# A nanobody against a Myxococcota carrier domain

The surface covered by the binder was a patchwork of helices and connecting loops on a carrier domain-containing protein from Myxococcota. It mixed hydrophobic side chains with small polar ones and several aspartates and glutamates.

Target sequence: MSTETQSSIRDELLTYIKTELASPNSGDLEADTNLSGVVDSTAVMEVVVWIEGKYGFDVEIDDITPDNFGSVNTLVAYIEKHRKK

Starting nanobody (VHH): QVQLVESGGGLVQAGDSLTLSCAASGRTDSILAMGWFRQHPGKEREFVASIYILSGKTYYADSVKGRFTISRDDVKNMVYLQMNSLKPEDTAVYYCAAITVELGGGGAGSSYYWGQGTQVTVSS

Here is the predicted structure of the unmutated complex.
Amino acid sequence: MSTETQSSIRDELLTYIKTELASPNSGDLEADTNLSGVVDSTAVMEVVVWIEGKYGFDVEIDDITPDNFGSVNTLVAYIEKHRKK
Amino acid sequence: QVQLVESGGGLVQAGDSLTLSCAASGRTDSILAMGWFRQHPGKEREFVASIYILSGKTYYADSVKGRFTISRDDVKNMVYLQMNSLKPEDTAVYYCAAITVELGGGGAGSSYYWGQGTQVTVSS
């Protein structure tokens, strides 16, 4: 039943990015949207801090890569892999 | 697009203290973290200390914990490394680093910018 957990993380990330980090035009953000087109580098830095506080692990600098930080979907996978259970 | 200038190195005796400084200029609003690395003669560059800009969280290599302190001046884009109880094995070129978030191709990634290095020599 990990599908509900991943869906919860996805919804929390989408809500956080839409409400706290994005401009008024961010209403087009979907879980598969390429983040490089919708957030700036300051927003990505705030996402890192938010993930660390919310999910209880440190984001390694070398993990900040397009493969992990490409979209909300890839971030969910990254969080699931690293969060403490 | 980030330039880093270190200062404060020099020759000291074992047990002495030194403070290294690093000034960042250019596009500093994308800096995630700043830190210090060092390179011993004939060795690869190794991590010493870092500080995350937004959270203020600090990290240290085990070899310097309790002796070195990293800090930041919020106003001046300056990072400091206070080095206490220096040992001959601390002799190295110390490099300031800035780690930035860069956007491109498939999302976000990190990039490193480096200063020119400052020599610290600790004699016995």

All structures were computed, and every statement about binding is a prediction drawn from a modeled interface, not a measurement. Numbering runs sequentially along each chain and follows no antibody scheme. At each step, replacements were made in the binder's best design so far, called the template. The starting template had no reliable modeled pose.

## Along the CDR3 loop

Step 1, G106Y, lowered predicted affinity. An aromatic ring took the place of a flexible CDR3 glycine, but neither version docked convincingly, so no contact could explain the decline.

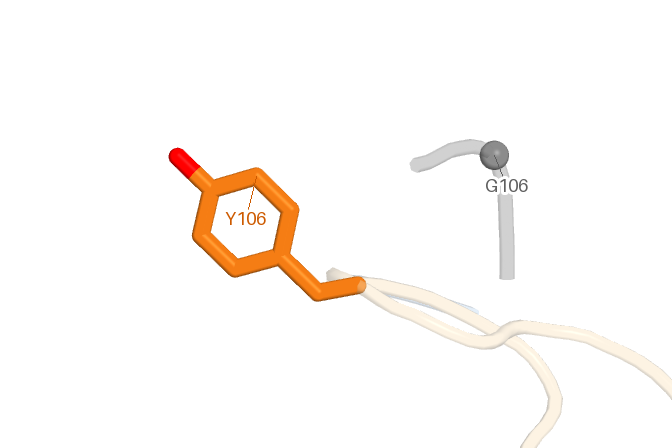
G106Y with the old binder laid onto the new pose and no target residue near enough to draw; close-ups show old side chains in gray, new ones in orange and target residues in blue. Dashes in these pictures mark polar contacts in a single prediction; a bond that most other predictions lack is treated as absent in the text.

In step 2, G106K was disfavored by the calculation. Although the target surface was acidic, a positive charge here left the pose unresolved.

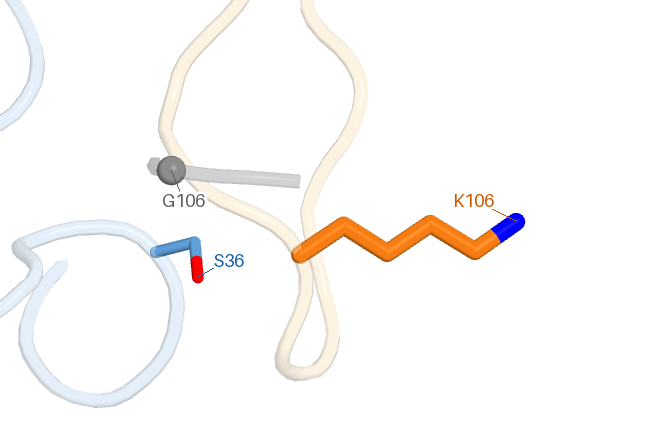
G106K near target Ser36, with the old binder laid onto the new pose.

Step 3 introduced L103E, which ranked lower. It exchanged a hydrophobic CDR3 side chain for an acid, plausibly a poor match for an acidic partner, though there was no trustworthy pose to check.

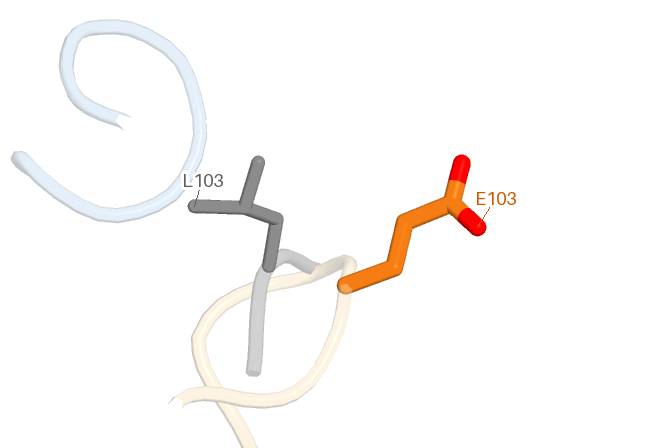
L103E with the old binder laid onto the new pose and no target residue within drawing range.

G109M and Y112K, combined in step 4, were predicted to weaken binding. The loop gained a long hydrophobic side chain and traded a ring for a charge. With placement still uncertain, neither replacement could be singled out.

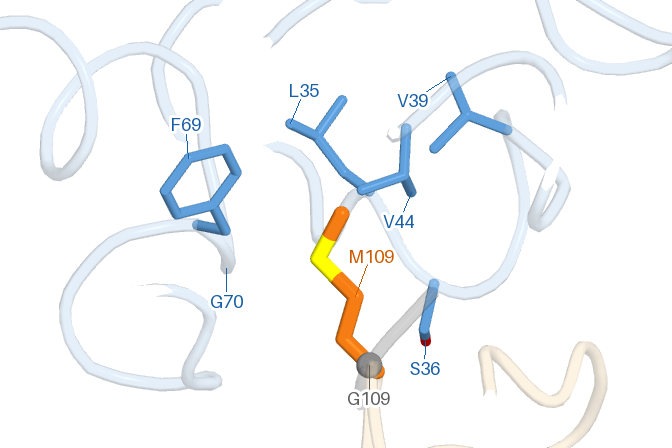
G109M among target Leu35, Ser36, Val39, Val44, Phe69 and Gly70, with the old binder laid onto the new pose.

Step 5 paired I99L with G109S, and predicted affinity decreased. These modest CDR3 changes again gave no dependable contacts to interpret.

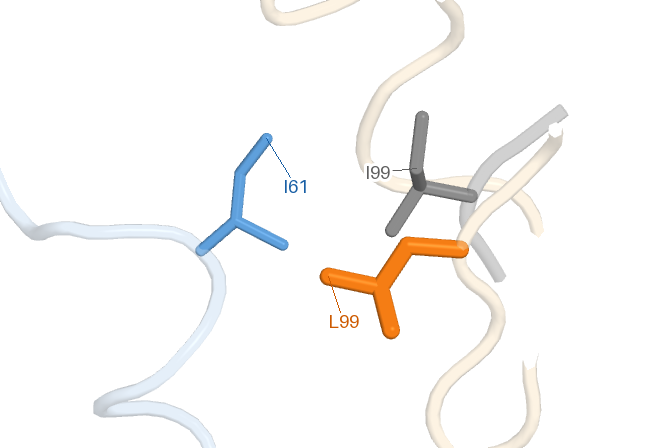
I99L beside target Ile61.

With A108P in step 6, predicted affinity increased greatly. The binder now had a well-defined pose, with Pro108 resting against target Leu35, Ser36, Val44, Phe69 and Gly70. Proline offers a compact nonpolar ring and restricts the backbone, so it may have both filled this largely hydrophobic patch and steadied a glycine-rich loop. This design became the template.

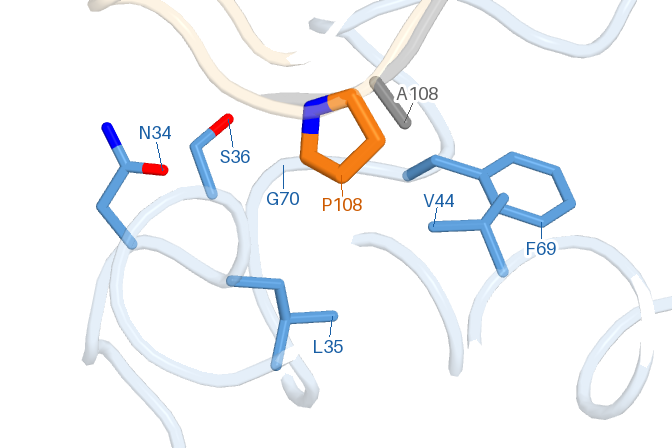
A108P with target Asn34, Leu35, Ser36, Val44, Phe69 and Gly70.

## CDR1, CDR2 and the middle of CDR3

Step 7, S30A, left predicted affinity about unchanged. Serine and alanine at this CDR1 position both only grazed target Ser41 and Met45, suggesting that the hydroxyl mattered little. Binder Lys57 gained a salt bridge to target Glu52 without a clear benefit, and the template was kept.

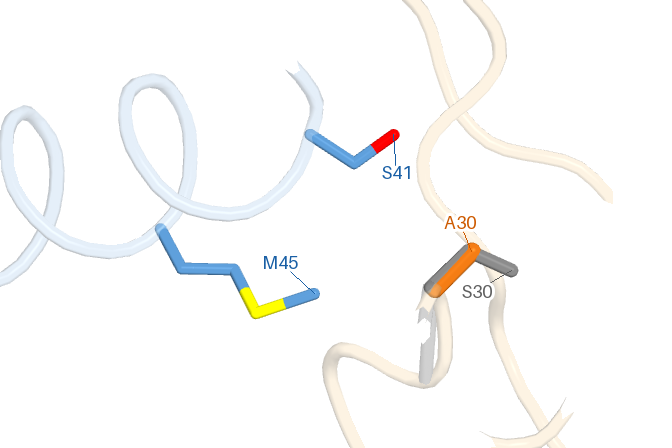
S30A near target Ser41 and Met45.

Y52R and P108A together ranked level with the template in step 8. In CDR2, Tyr52 had lain against target Ile61 and hydrogen-bonded to the backbone of target Val59. Arg52 kept that bond and exchanged the packing for a salt bridge to target Glu52. Binder Ala108 retained only Val44 of the proline's packing partners but formed a backbone hydrogen bond with target Phe69. Binder Tyr59 and Val101 also gained hydrogen bonds. Gains and losses may have cancelled, and the pose evidently could exist without proline. Neither replacement was adopted at this step.

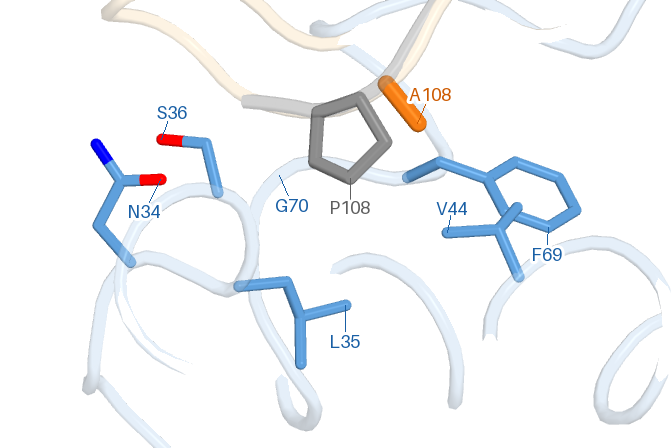
P108A with target Asn34, Leu35, Ser36, Val44, Phe69 and Gly70.

## CDR3 and CDR2 across the target's loops

In step 9, L103G was strongly disfavored by the calculation. Leu103 had packed against target Ser36 and Asp40, and without its side chain the pose became unreliable. Lost packing and extra loop flexibility could both have contributed.

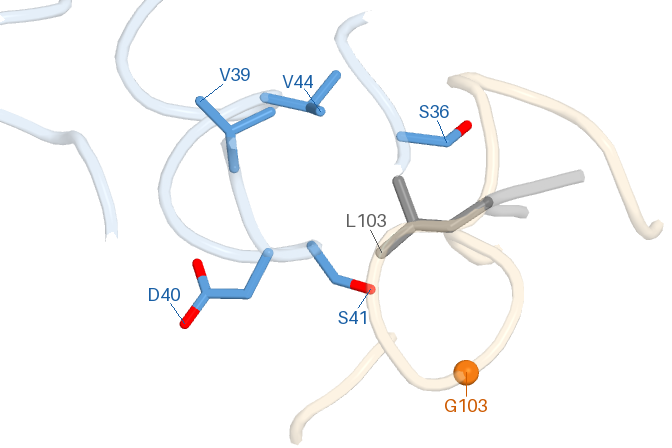
L103G laid onto the earlier design's pose, near target Ser36, Val39, Asp40, Ser41 and Val44.

Step 10 combined K57Q with G107L, and predicted affinity fell sharply. Binder Lys57 had formed a salt bridge with target Asp58, while Gly107 had skimmed target Asn34, Ser36, Pro66 and Gly70. The variant had no credible pose. Either the missing charge or the bulk added so close to the surface might have been responsible.

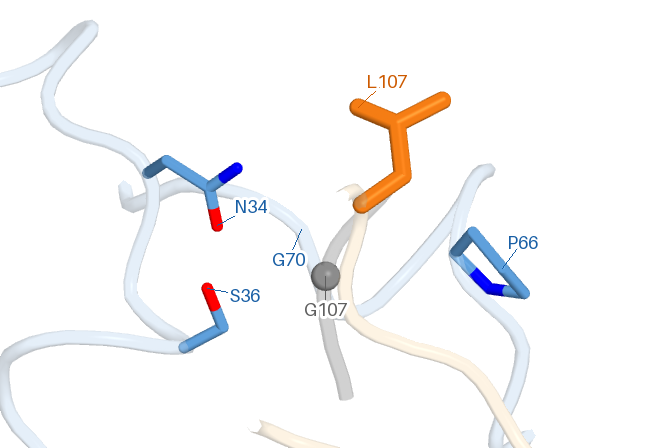
G107L near target Asn34, Ser36, Pro66 and Gly70.

S50R with G109D, in step 11, ranked lower. Arg50 in CDR2 packed against target Ile61, and Asp109 against target Pro66, where the old residues had made only glancing contact. Neither new charge found a salt bridge, which may have made them costly beside nonpolar residues. Binder Pro108 also lost contact with target Ser36, and binder Val101 traded packing on target Ser41 for a backbone hydrogen bond.

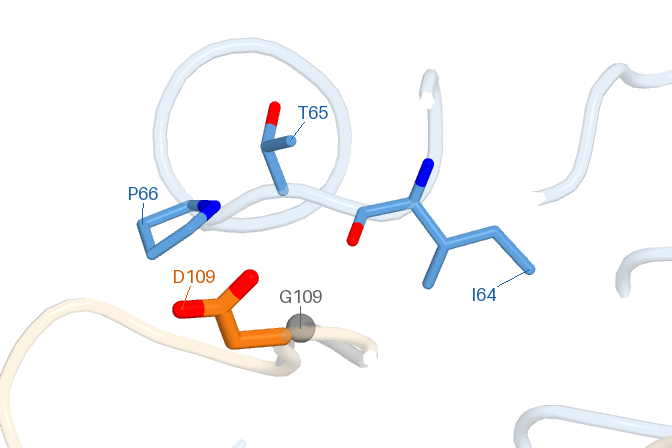
G109D beside target Ile64, Thr65 and Pro66.

Step 12, L103T, was predicted to weaken binding greatly. Thr103 still packed against target Asp40 and made a backbone hydrogen bond to target Ser36. However, binder Gly104 and Pro108 lost their contacts with Ser36, and binder Val101 lost its packing on target Met45. The shorter, branched side chain apparently unsettled the loop, and new hydrogen bonds from binder Tyr59 and Val101 did not compensate.

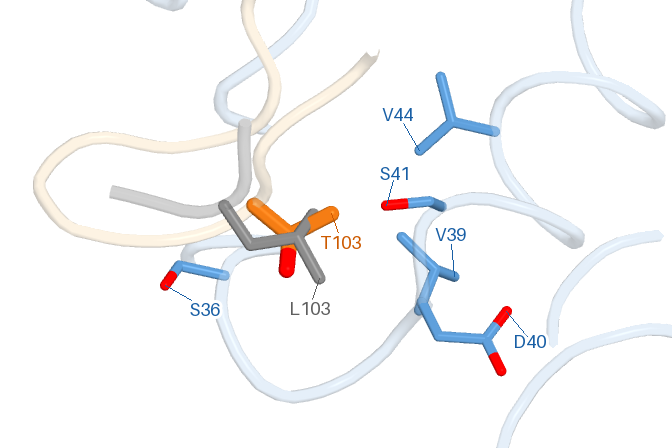
L103T with target Ser36, Val39, Asp40, Ser41 and Val44.

Predicted affinity decreased with K57Y in step 13. The salt bridge to target Asp58 disappeared, and the tyrosine merely brushed target Glu52. Made alone, this replacement supported the inference that binder position 57 benefited from a positive charge facing these acids.

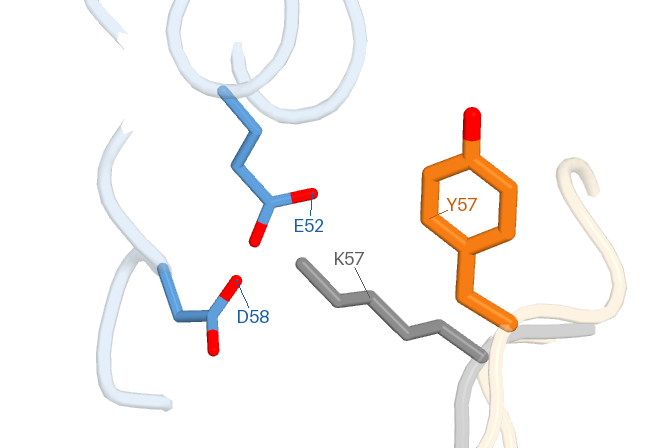
K57Y near target Glu52 and Asp58.

Step 14 tried G109Q, which the calculation treated as about neutral. Where glycine had hardly touched the target, Gln109 hydrogen-bonded to the backbone of Ile64 and packed against Pro66. Binder Val101 and Pro108 each gave up some packing, perhaps offsetting the gain. The template stayed as it was.

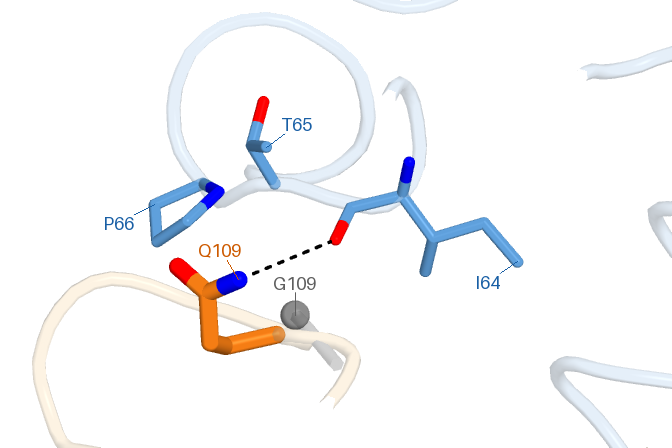
G109Q beside target Ile64, Thr65 and Pro66.

L103I, in step 15, was disfavored by the calculation. Ile103 kept leucine's contacts with target Ser36 and Asp40 and added Ser41. Yet binder Gly104 lost its hydrogen bond to Ser36, and binder Pro108 came away from target Leu35 and Ser36. Isoleucine, like threonine, branches next to the backbone, so leucine's shape seemed to matter as well as its hydrophobicity.

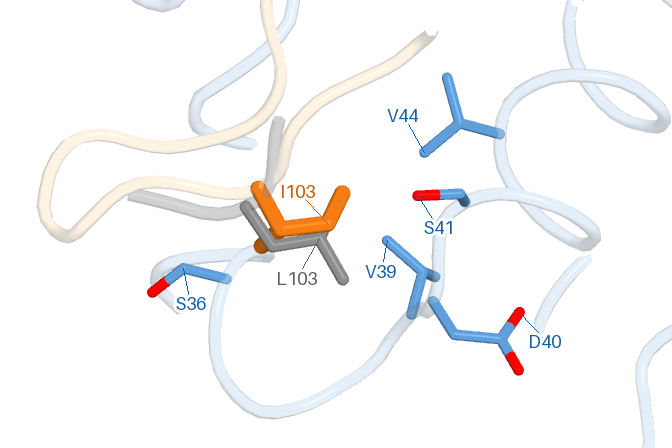
L103I with target Ser36, Val39, Asp40, Ser41 and Val44.

## The surface from target Asp58 to Pro66

In step 16, S110V was predicted to strengthen binding. Ser110 in CDR3 had packed against target Ile64 and hydrogen-bonded to its backbone. Val110 kept only the packing, suggesting that a nonpolar partner suited this isoleucine better. Binder Lys57 also reached target Glu52, although that bridge had brought no clear gain in step 7. This variant became the template.

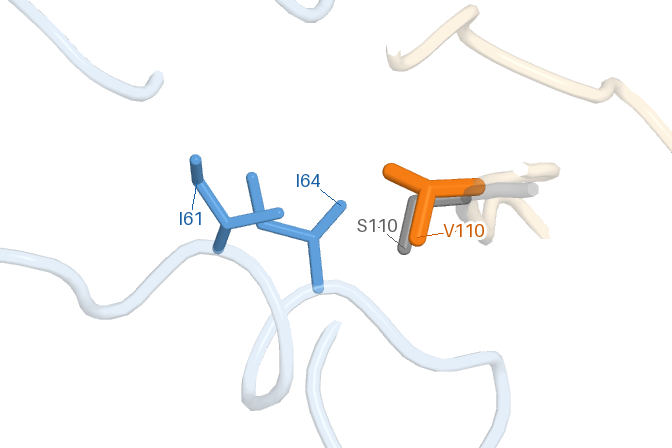
S110V with target Ile61 and Ile64.

Step 17 brought together Y52R and V101I, and predicted affinity increased. Binder Arg52 gave up tyrosine's packing on target Val48 and Ile61, kept the bond to the Val59 backbone, and formed a salt bridge with target Glu52. The larger Ile101 preserved valine's contacts with target Ser41, Val44 and Met45 and extended to Ile64. Binder Val110 now also met target Ile61, and binder Tyr59 hydrogen-bonded to target Asp58. Charge pairing and fuller packing were both plausible causes, but neither replacement was tested alone. Both entered the template.

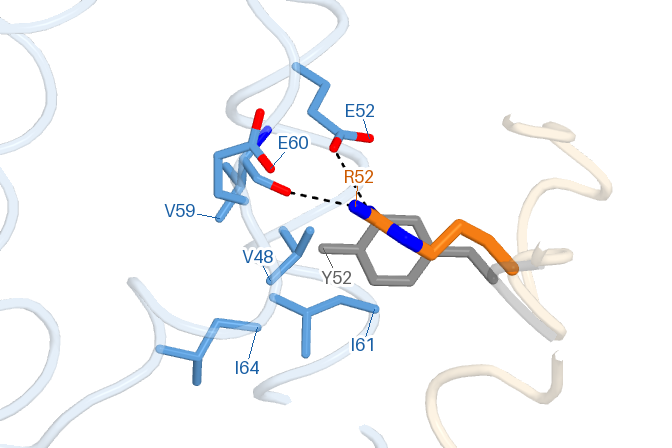
Y52R with target Val48, Glu52, Val59, Glu60, Ile61 and Ile64.

G106A made no appreciable difference to predicted affinity in step 18. Glycine had lightly touched target Asn34, Pro66 and Gly70, whereas the new methyl group rested on Pro66. The position tolerated a small side chain, but the template was retained.

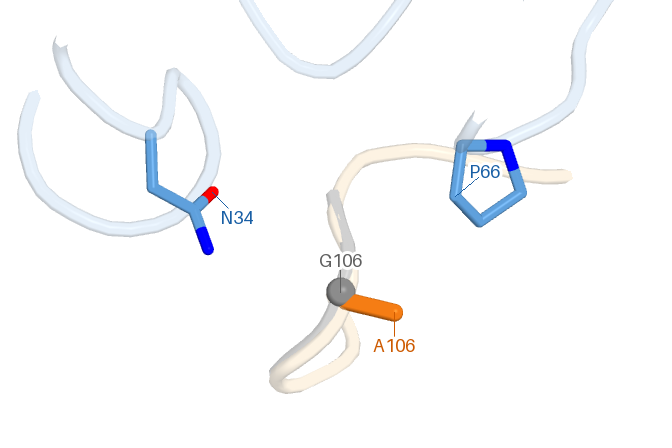
G106A near target Asn34 and Pro66.

Step 19 combined Y59R with G106S and ranked about even with the template. Binder Arg59 swapped tyrosine's hydrogen bond and packing with target Asp58 for a salt bridge to target Glu60, while Ser106 leaned on target Pro66. One polar interaction seemed to have substituted for another, and neither replacement was kept.

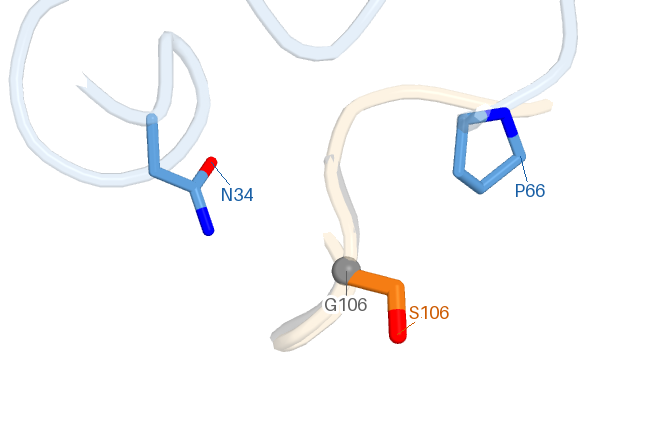
G106S near target Asn34 and Pro66.

## The interface as a whole

The best design came from step 17 and carried Y52R, V101I, A108P and S110V. It ranked far higher than the starting nanobody and had a confidently modeled interface.

Final sequence: QVQLVESGGGLVQAGDSLTLSCAASGRTDSILAMGWFRQHPGKEREFVASIRILSGKTYYADSVKGRFTISRDDVKNMVYLQMNSLKPEDTAVYYCAAITIELGGGGPGVSYYWGQGTQVTVSS

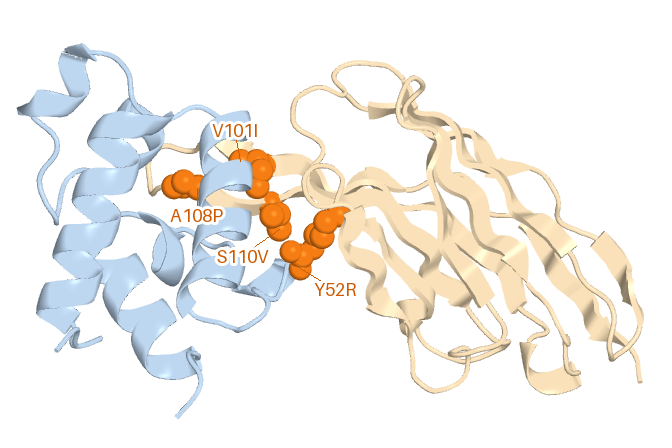
The final complex, with the target in pale blue, the binder in pale orange and side chains that differ from the start as orange spheres.

The predictions favored a largely nonpolar CDR3. Binder Pro108 covered target Leu35, Val44 and Phe69, Ile101 spanned Ser41, Val44, Met45 and Ile64, and Val110 met Ile61 and Ile64. Binder Leu103, against target Asp40, outranked every alternative tried, and the neighboring Gly104 and Gly105 made backbone hydrogen bonds to target Ser36 and Asn34. Further modeled support, not tested by any single replacement, came from binder Leu32 and Leu54 around target Met45, Ile99 on target Ile61, and Tyr112 hydrogen-bonded to target Asp62.

In CDR2, the favored design placed positive charges opposite target acids, with binder Arg52 reaching Glu52 and binder Lys57 bridging Glu52 and Asp58. The calculations argued against removing the charge at binder position 57 or changing Leu103. They also disfavored large residues at position 106, at least in the starting design, and paired replacements that put bulk at 107 or charges at 50 and 109. Added contacts often brought no predicted gain when the existing CDR3 packing loosened.